Engineer: The target is a DUF3019 domain-containing protein from Pseudoalteromonas: MNKYKYILMLLPLTAFAEPSELPFTLQPDQCVALEQGQSCFIDIKVKWQTKTKGDYCLFVDEVKTQCWQATKIGLWENELEMKTDVAFSLKDSKHQMIYSGKVQYAWIYKKRKNKAVRWRMF

The starting nanobody, numbered sequentially, is: QLQLVESGGGLVQPGGSLRLSCEASGFTFALSRMGWYRQAPGKQRELVAFITRVLNIKYADSVKGRFTISRDNAKNTVYLQMNSLRPEDTAIYYCAKIRSRPTTYDESAVDYWGKGTPVTVSS

Predicted complex (target, then binder):
Amino acid sequence: MNKYKYILMLLPLTAFAEPSELPFTLQPDQCVALEQGQSCFIDIKVKWQTKTKGDYCLFVDEVKTQCWQATKIGLWENELEMKTDVAFSLKDSKHQMIYSGKVQYAWIYKKRKNKAVRWRMF
Amino acid sequence: QLQLVESGGGLVQPGGSLRLSCEASGFTFALSRMGWYRQAPGKQRELVAFITRVLNIKYADSVKGRFTISRDNAKNTVYLQMNSLRPEDTAIYYCAKIRSRPTTYDESAVDYWGKGTPVTVSS
Repeated sequence: MNKYKYILMLLPLTAFAEPSELPFTLQPDQCVALEQGQSCFIDIKVKWQTKTKGDYCLFVDEVKTQCWQATKIGLWENELEMKTDVAFSLKDSKHQMIYSGKVQYAWIYKKRKNKAVRWRMF
Repeated sequence: QLQLVESGGGLVQPGGSLRLSCEASGFTFALSRMGWYRQAPGKQRELVAFITRVLNIKYADSVKGRFTISRDNAKNTVYLQMNSLRPEDTAIYYCAKIRSRPTTYDESAVDYWGKGTPVTVSS
């Protein structure tokens, strides 16, 4: 009895190399301070893309920060100082929110309520 | 185009007050560290005060308790309230955009200077 049945199974080729649209990215998306309440600094890169060409503005904590005209893609880079989460949004010319995200503020050590003696005199 | 425009300088008697304003454009003011520097005749520009995005504030020792720095991000404006003015406060006052992580606050910390506004405190 010969049981050599090998069929070349082709995997679905549609799973390869489809670039996902990354419609709104914040890089990095977290800033880690040593101690709670300390300033934390990142060099933030914001990338966005939309399906339709238009006028768009980036808002950082609801402050209009950068606008683009007649486009469907944008890049914005800046240094960012944080002590709390920072919200990002992309809005169109009608002030409709297209995308939103945040950069999270985190810490390693919790702030103490009762401080130890600052320095010994010796 | 980056621009810092100071106003509010002038002549005042000792003990008087002035409020300086600096309106910013061409960069994201709300994300920036801002400061006031001054230059007396024959001296280097020195830090007077700075304010960060998160409202950390520092003053030069010579102005503590007399001067107050503040910001209004909706107006892209930084202020310097100067009270109890002395003849030693006579200088050209400069608005400055400070880089975000300076190691010192001498002139090398400044990314961009305003034109300056003169303050004269005459006895």

Analyst: All structures and binding effects here are predicted by computation rather than measured.

Engineer: The binder's S100, in CDR3, hydrogen-bonds to and rests against target E79. What does S100V do?

Analyst: Predicted affinity increases, and this variant becomes the parent. Valine gives up the hydrogen bond but touches both E79 and F41 on the target. A nonpolar side chain probably suits that aromatic ring better.

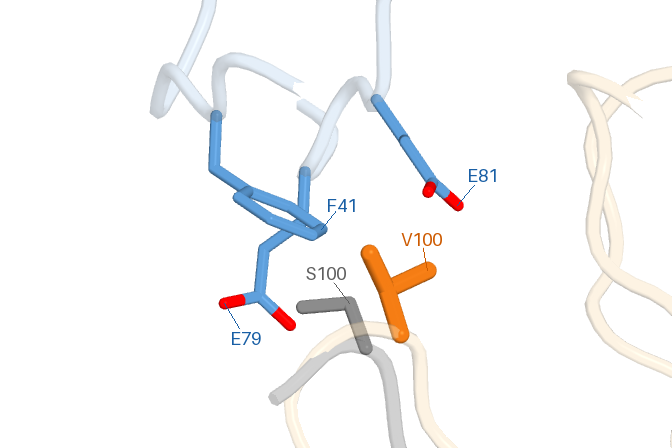
S100V beside target F41, E79 and E81, with the old side chain gray, the new one orange and target residues blue. The close-ups each come from a single predicted structure, whose polar contacts are dashed; a bond that most other predictions lack is treated as absent in the text.

Engineer: In CDR2, V54 lies against target E81, M82 and K83. How about V54I?

Analyst: It is predicted to bind more weakly than the parent. Isoleucine loses the M82 contact, and binder R101 loses its salt bridge to target D43. The extra bulk may shift the fit.

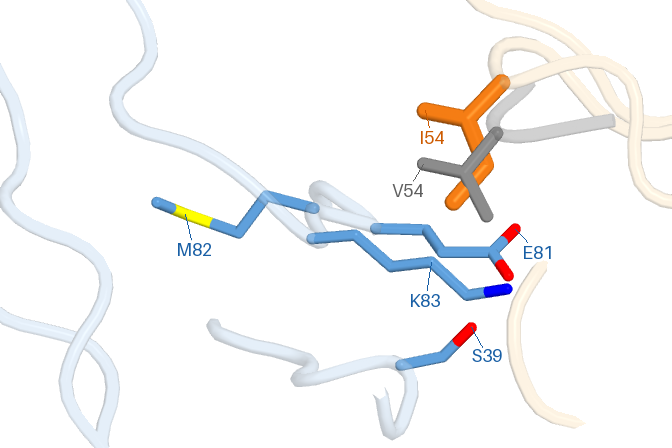
V54I near target E81, M82 and K83.

Engineer: Neighboring R53 forms a salt bridge with target D61, touches L80 and hydrogen-bonds to the E81 backbone. What happens with R53E?

Analyst: Predicted affinity decreases sharply, and no reliable bound structure emerges. Glutamate would probably repel D61, and it cannot donate arginine's hydrogen bond.

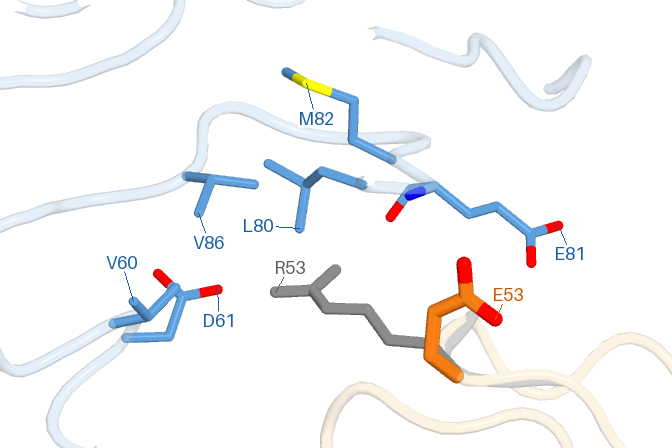
R53E overlaid on the parent's pose, near target D61, L80 and E81.

Engineer: And T52S+V54G+N56S? In the parent, T52 touches target E81, V54 covers E81 through K83, and N56 hydrogen-bonds to S39 and K83.

Analyst: The calculation strongly disfavors it and cannot place the binder with confidence. Shrinking these CDR2 side chains together may remove too much contact surface, though no single edit can be blamed.

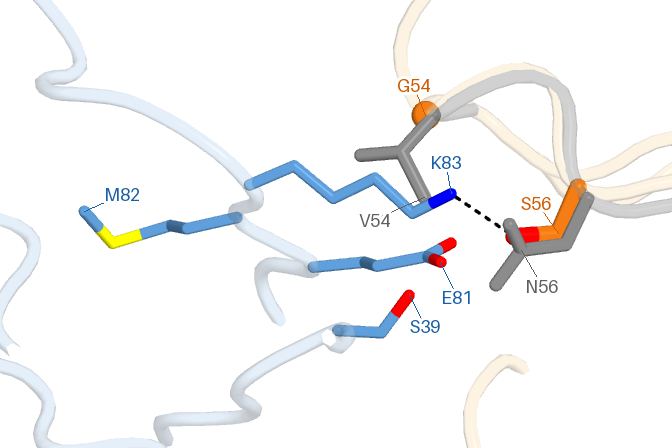
V54G and N56S near target S39, E81, M82 and K83.

Engineer: V100G removes the side chain lying against target F41 and E79. What follows?

Analyst: The modelled interaction gets much weaker, with no dependable binding arrangement. Glycine likely leaves that patch uncovered and may also loosen the loop.

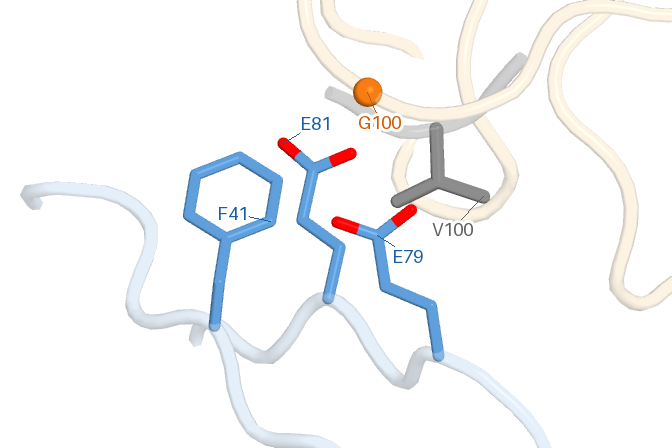
V100G beside target F41, E79 and E81.

Engineer: What about T28N+R53L+R101V? T28 grazes target T65, R53 pairs with D61, and R101 touches F41 while forming salt bridges with D43 and E79.

Analyst: It is far inferior by the score, and its placement is uncertain. Losing both positive charges against an acidic surface is a plausible cause.

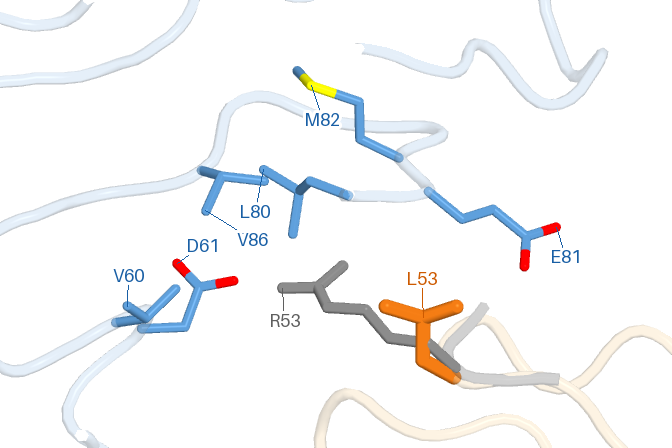
R53L overlaid on the parent's pose, near target D61, L80 and E81.

Engineer: In CDR1, R33 makes a salt bridge with target E81. How does R33Y fare?

Analyst: It is predicted to bind much more weakly. Tyrosine touches and hydrogen-bonds to E81, but binder T52 loses its contact there, and binder R101 loses its bridge to target D43. The ring may crowd this region.

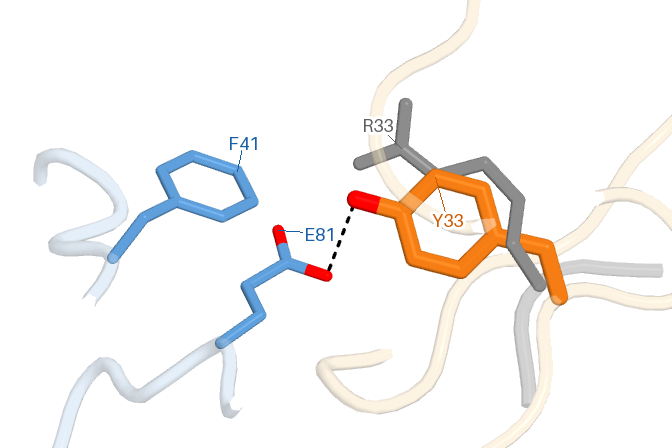
R33Y near target F41 and E81.

Engineer: Consider L31P+R53K+V100I. L31 rests on target V60 and W76, R53 engages D61, L80 and E81, and V100 meets F41 and E79.

Analyst: Predicted affinity decreases greatly, leaving no trustworthy complex. Proline may distort CDR1, or lysine may miss arginine's hydrogen bonds despite keeping the charge. The trial cannot separate these effects.

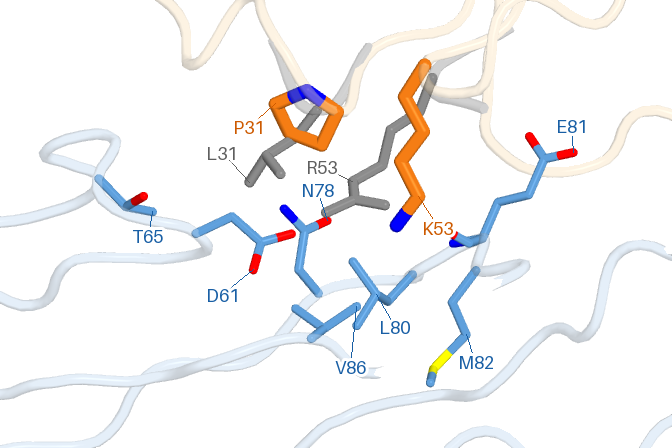
R53K and L31P overlaid on the parent's pose, near target D61, N78, L80 and E81.

Engineer: R53Q+V54L+R101T changes the arginines paired with target D61, D43 and E79, plus the valine against M82. What is the result?

Analyst: The modelled interaction gets far weaker, and the binder has no clear position. Neutral replacements cannot form those salt bridges, and leucine may fit poorly where valine sits.

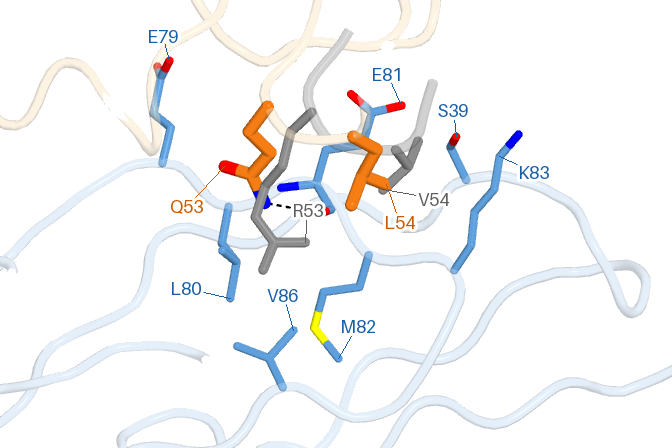
V54L and R53Q near target L80, E81, M82 and K83.

Engineer: And V54W+V100K+R101H? V54 sits against target E81 through K83, while V100 and R101 share F41 and E79.

Analyst: This is heavily disfavored by the calculation, with no credible structure to inspect. Tryptophan may be too large, lysine too polar beside F41, or histidine too short to replace arginine.

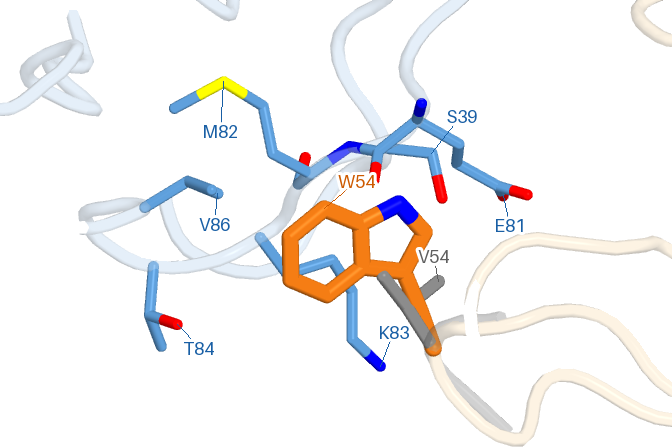
V54W overlaid on the parent's pose, near target E81, M82 and K83.

Engineer: R33M+V54K replaces two residues that contact target E81, the first through charge and the second through packing. How does it compare?

Analyst: It is predicted to bind far more weakly, and its contacts cannot be assigned reliably. One possibility is that the new lysine sits unfavorably near target K83.

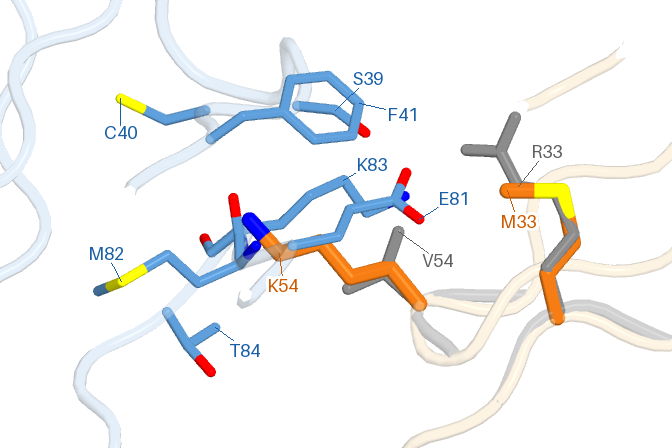
V54K and R33M overlaid on the parent's pose, near target F41, E81 and K83.

Engineer: What about R33S+L55G+V100L? R33 pairs with target E81, L55 has no lasting target contact, and V100 touches F41 and E79.

Analyst: The modelled interaction gets stronger, so all three edits enter the parent. L100 reaches target L80 and E81 as well as F41 and E79. Binder S33 only brushes E81, G55 makes no stable contact, and T52 gains a hydrogen bond to E81. Broader packing and that bond may offset the lost salt bridge, but the credit belongs to the combination.

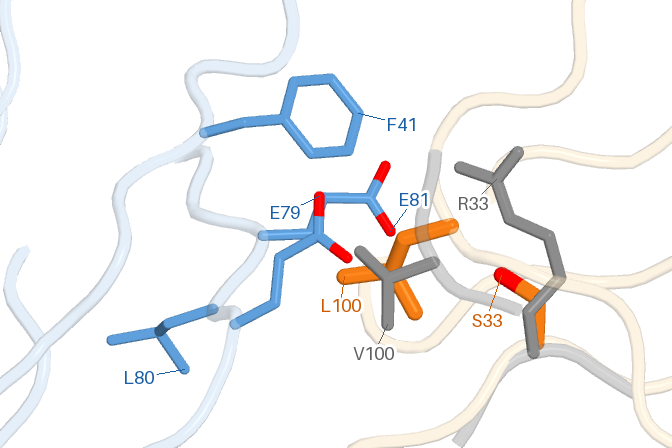
V100L and R33S near target F41, E79, L80 and E81.

Engineer: N56 hydrogen-bonds to target S39 and K83. What does N56D do?

Analyst: Predicted affinity is about unchanged, and the parent keeps N56. Aspartate forms a salt bridge with K83 but sits near the negative charge of target E81. Binder T52 loses its hydrogen bond to E81, and binder T28 its packing against target T65. The gain and losses seem to cancel.

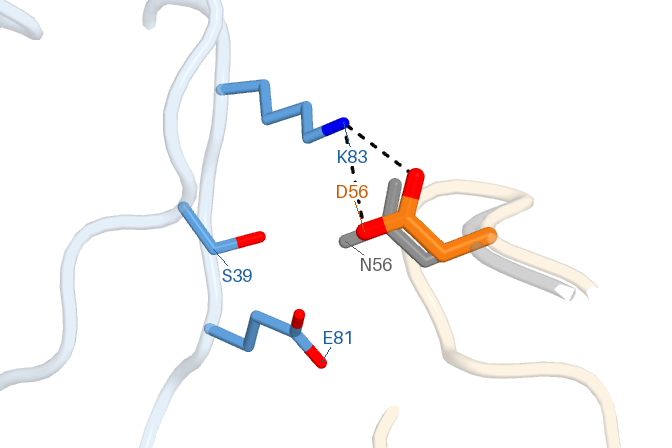
N56D beside target S39, E81 and K83.

Engineer: How does L31G+T52S+R101K fare? L31 touches target V60 and W76, T52 bonds to E81, and R101 now just rests against F41.

Analyst: It is much inferior by the score, without a convincing bound arrangement. Glycine would uncover a hydrophobic patch, and lysine may lie against F41 less well than arginine's flat end does.

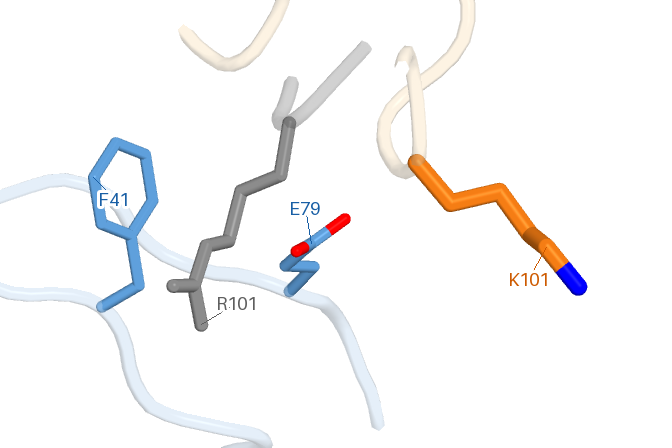
R101K overlaid on the parent's pose, near target F41 and E79.

Engineer: Take L31Y+N56T+L100F. L31 meets target V60 and W76, N56 bonds to S39 and K83, and L100 covers F41 and E79 through E81.

Analyst: Predicted affinity decreases steeply, and the binding geometry is unresolved. The aromatic rings may be too bulky, and threonine may fall short of asparagine's partners.

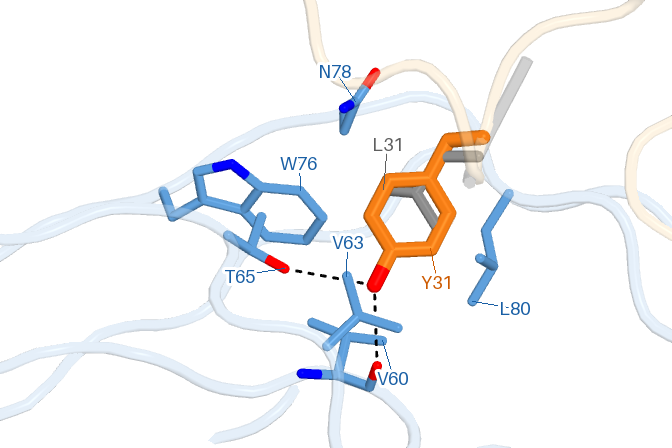
L31Y near target V60, V63, W76 and N78.

Engineer: And T52S+L100V? T52 both touches and hydrogen-bonds to target E81, while L100 contacts F41, E79, L80 and E81.

Analyst: It is predicted to bind more tightly and becomes the parent. S52 keeps the hydrogen bond, and V100 keeps F41 and E79. Binder N56 gains a hydrogen bond to target E81, although binder T28 loses its packing against target T65. The smaller pair may let CDR2 settle around E81, but neither edit is tested alone here.

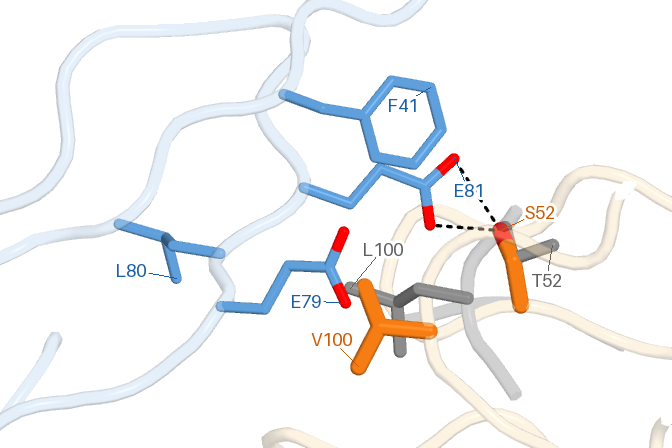
L100V and T52S near target F41, E79, L80 and E81.

Engineer: What about T28Q+V100R? T28 skims target V63, K64 and T65, and V100 lies against F41 and E79.

Analyst: The calculation strongly disfavors it. Q28 touches target T65 and W76 and hydrogen-bonds to N78, but R100 touches only E79, and binder L31 loses target V60. The lost hydrophobic packing probably outweighs the new contacts.

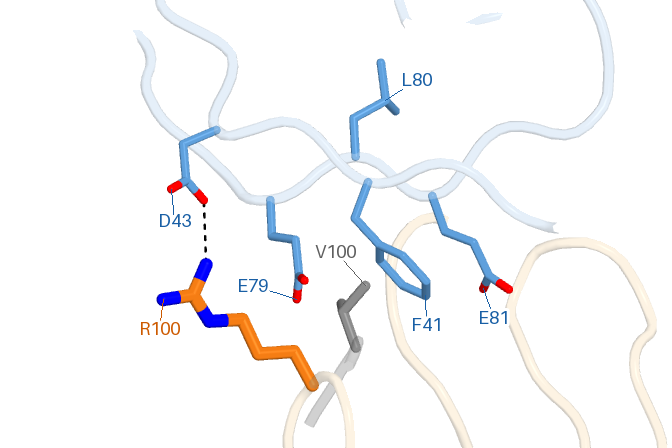
V100R near target F41, D43 and E79.

Engineer: Which variant ranks highest overall?

Analyst: The one carrying R33S+T52S+L55G+S100V relative to the start. It is far superior to the start by the score, and its interface is predicted with confidence: QLQLVESGGGLVQPGGSLRLSCEASGFTFALSSMGWYRQAPGKQRELVAFISRVGNIKYADSVKGRFTISRDNAKNTVYLQMNSLRPEDTAIYYCAKIRVRPTTYDESAVDYWGKGTPVTVSS

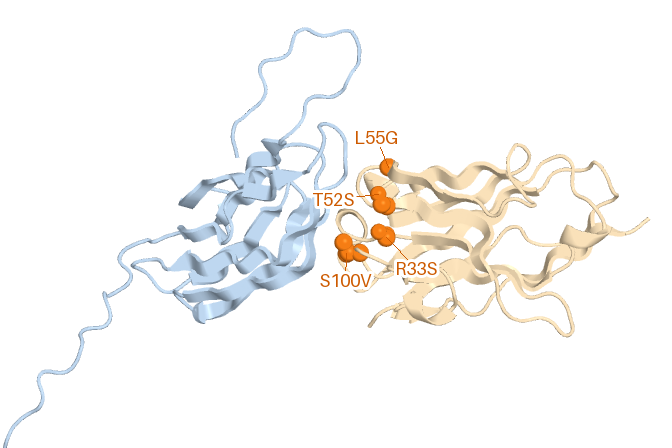
The final complex, with the target pale blue, the binder pale orange and side chains that differ from the start as orange spheres.

Engineer: What does this target want from a binder?

Analyst: The predictions favor a CDR2 fitted closely around target E81. That means arginine at binder position 53 to reach target D61 and the E81 backbone, a compact valine at 54, and small hydrogen-bonding residues such as S52 and N56. At binder position 100 they favor a modest aliphatic side chain, valine or leucine, against target F41 and E79.

The best variant also keeps binder A30 against target V63, L31 against V60 and W76, and R101 against F41, although none of these is edited alone. A salt bridge from binder position 33 appears dispensable, at least alongside the accompanying edits.

The calculation disfavors glutamate at 53, isoleucine at 54, tyrosine at 33 and glycine at 100. With less certainty, because the evidence comes from combined edits, it also argues against a positive charge at 100 and against replacing L31 or R101.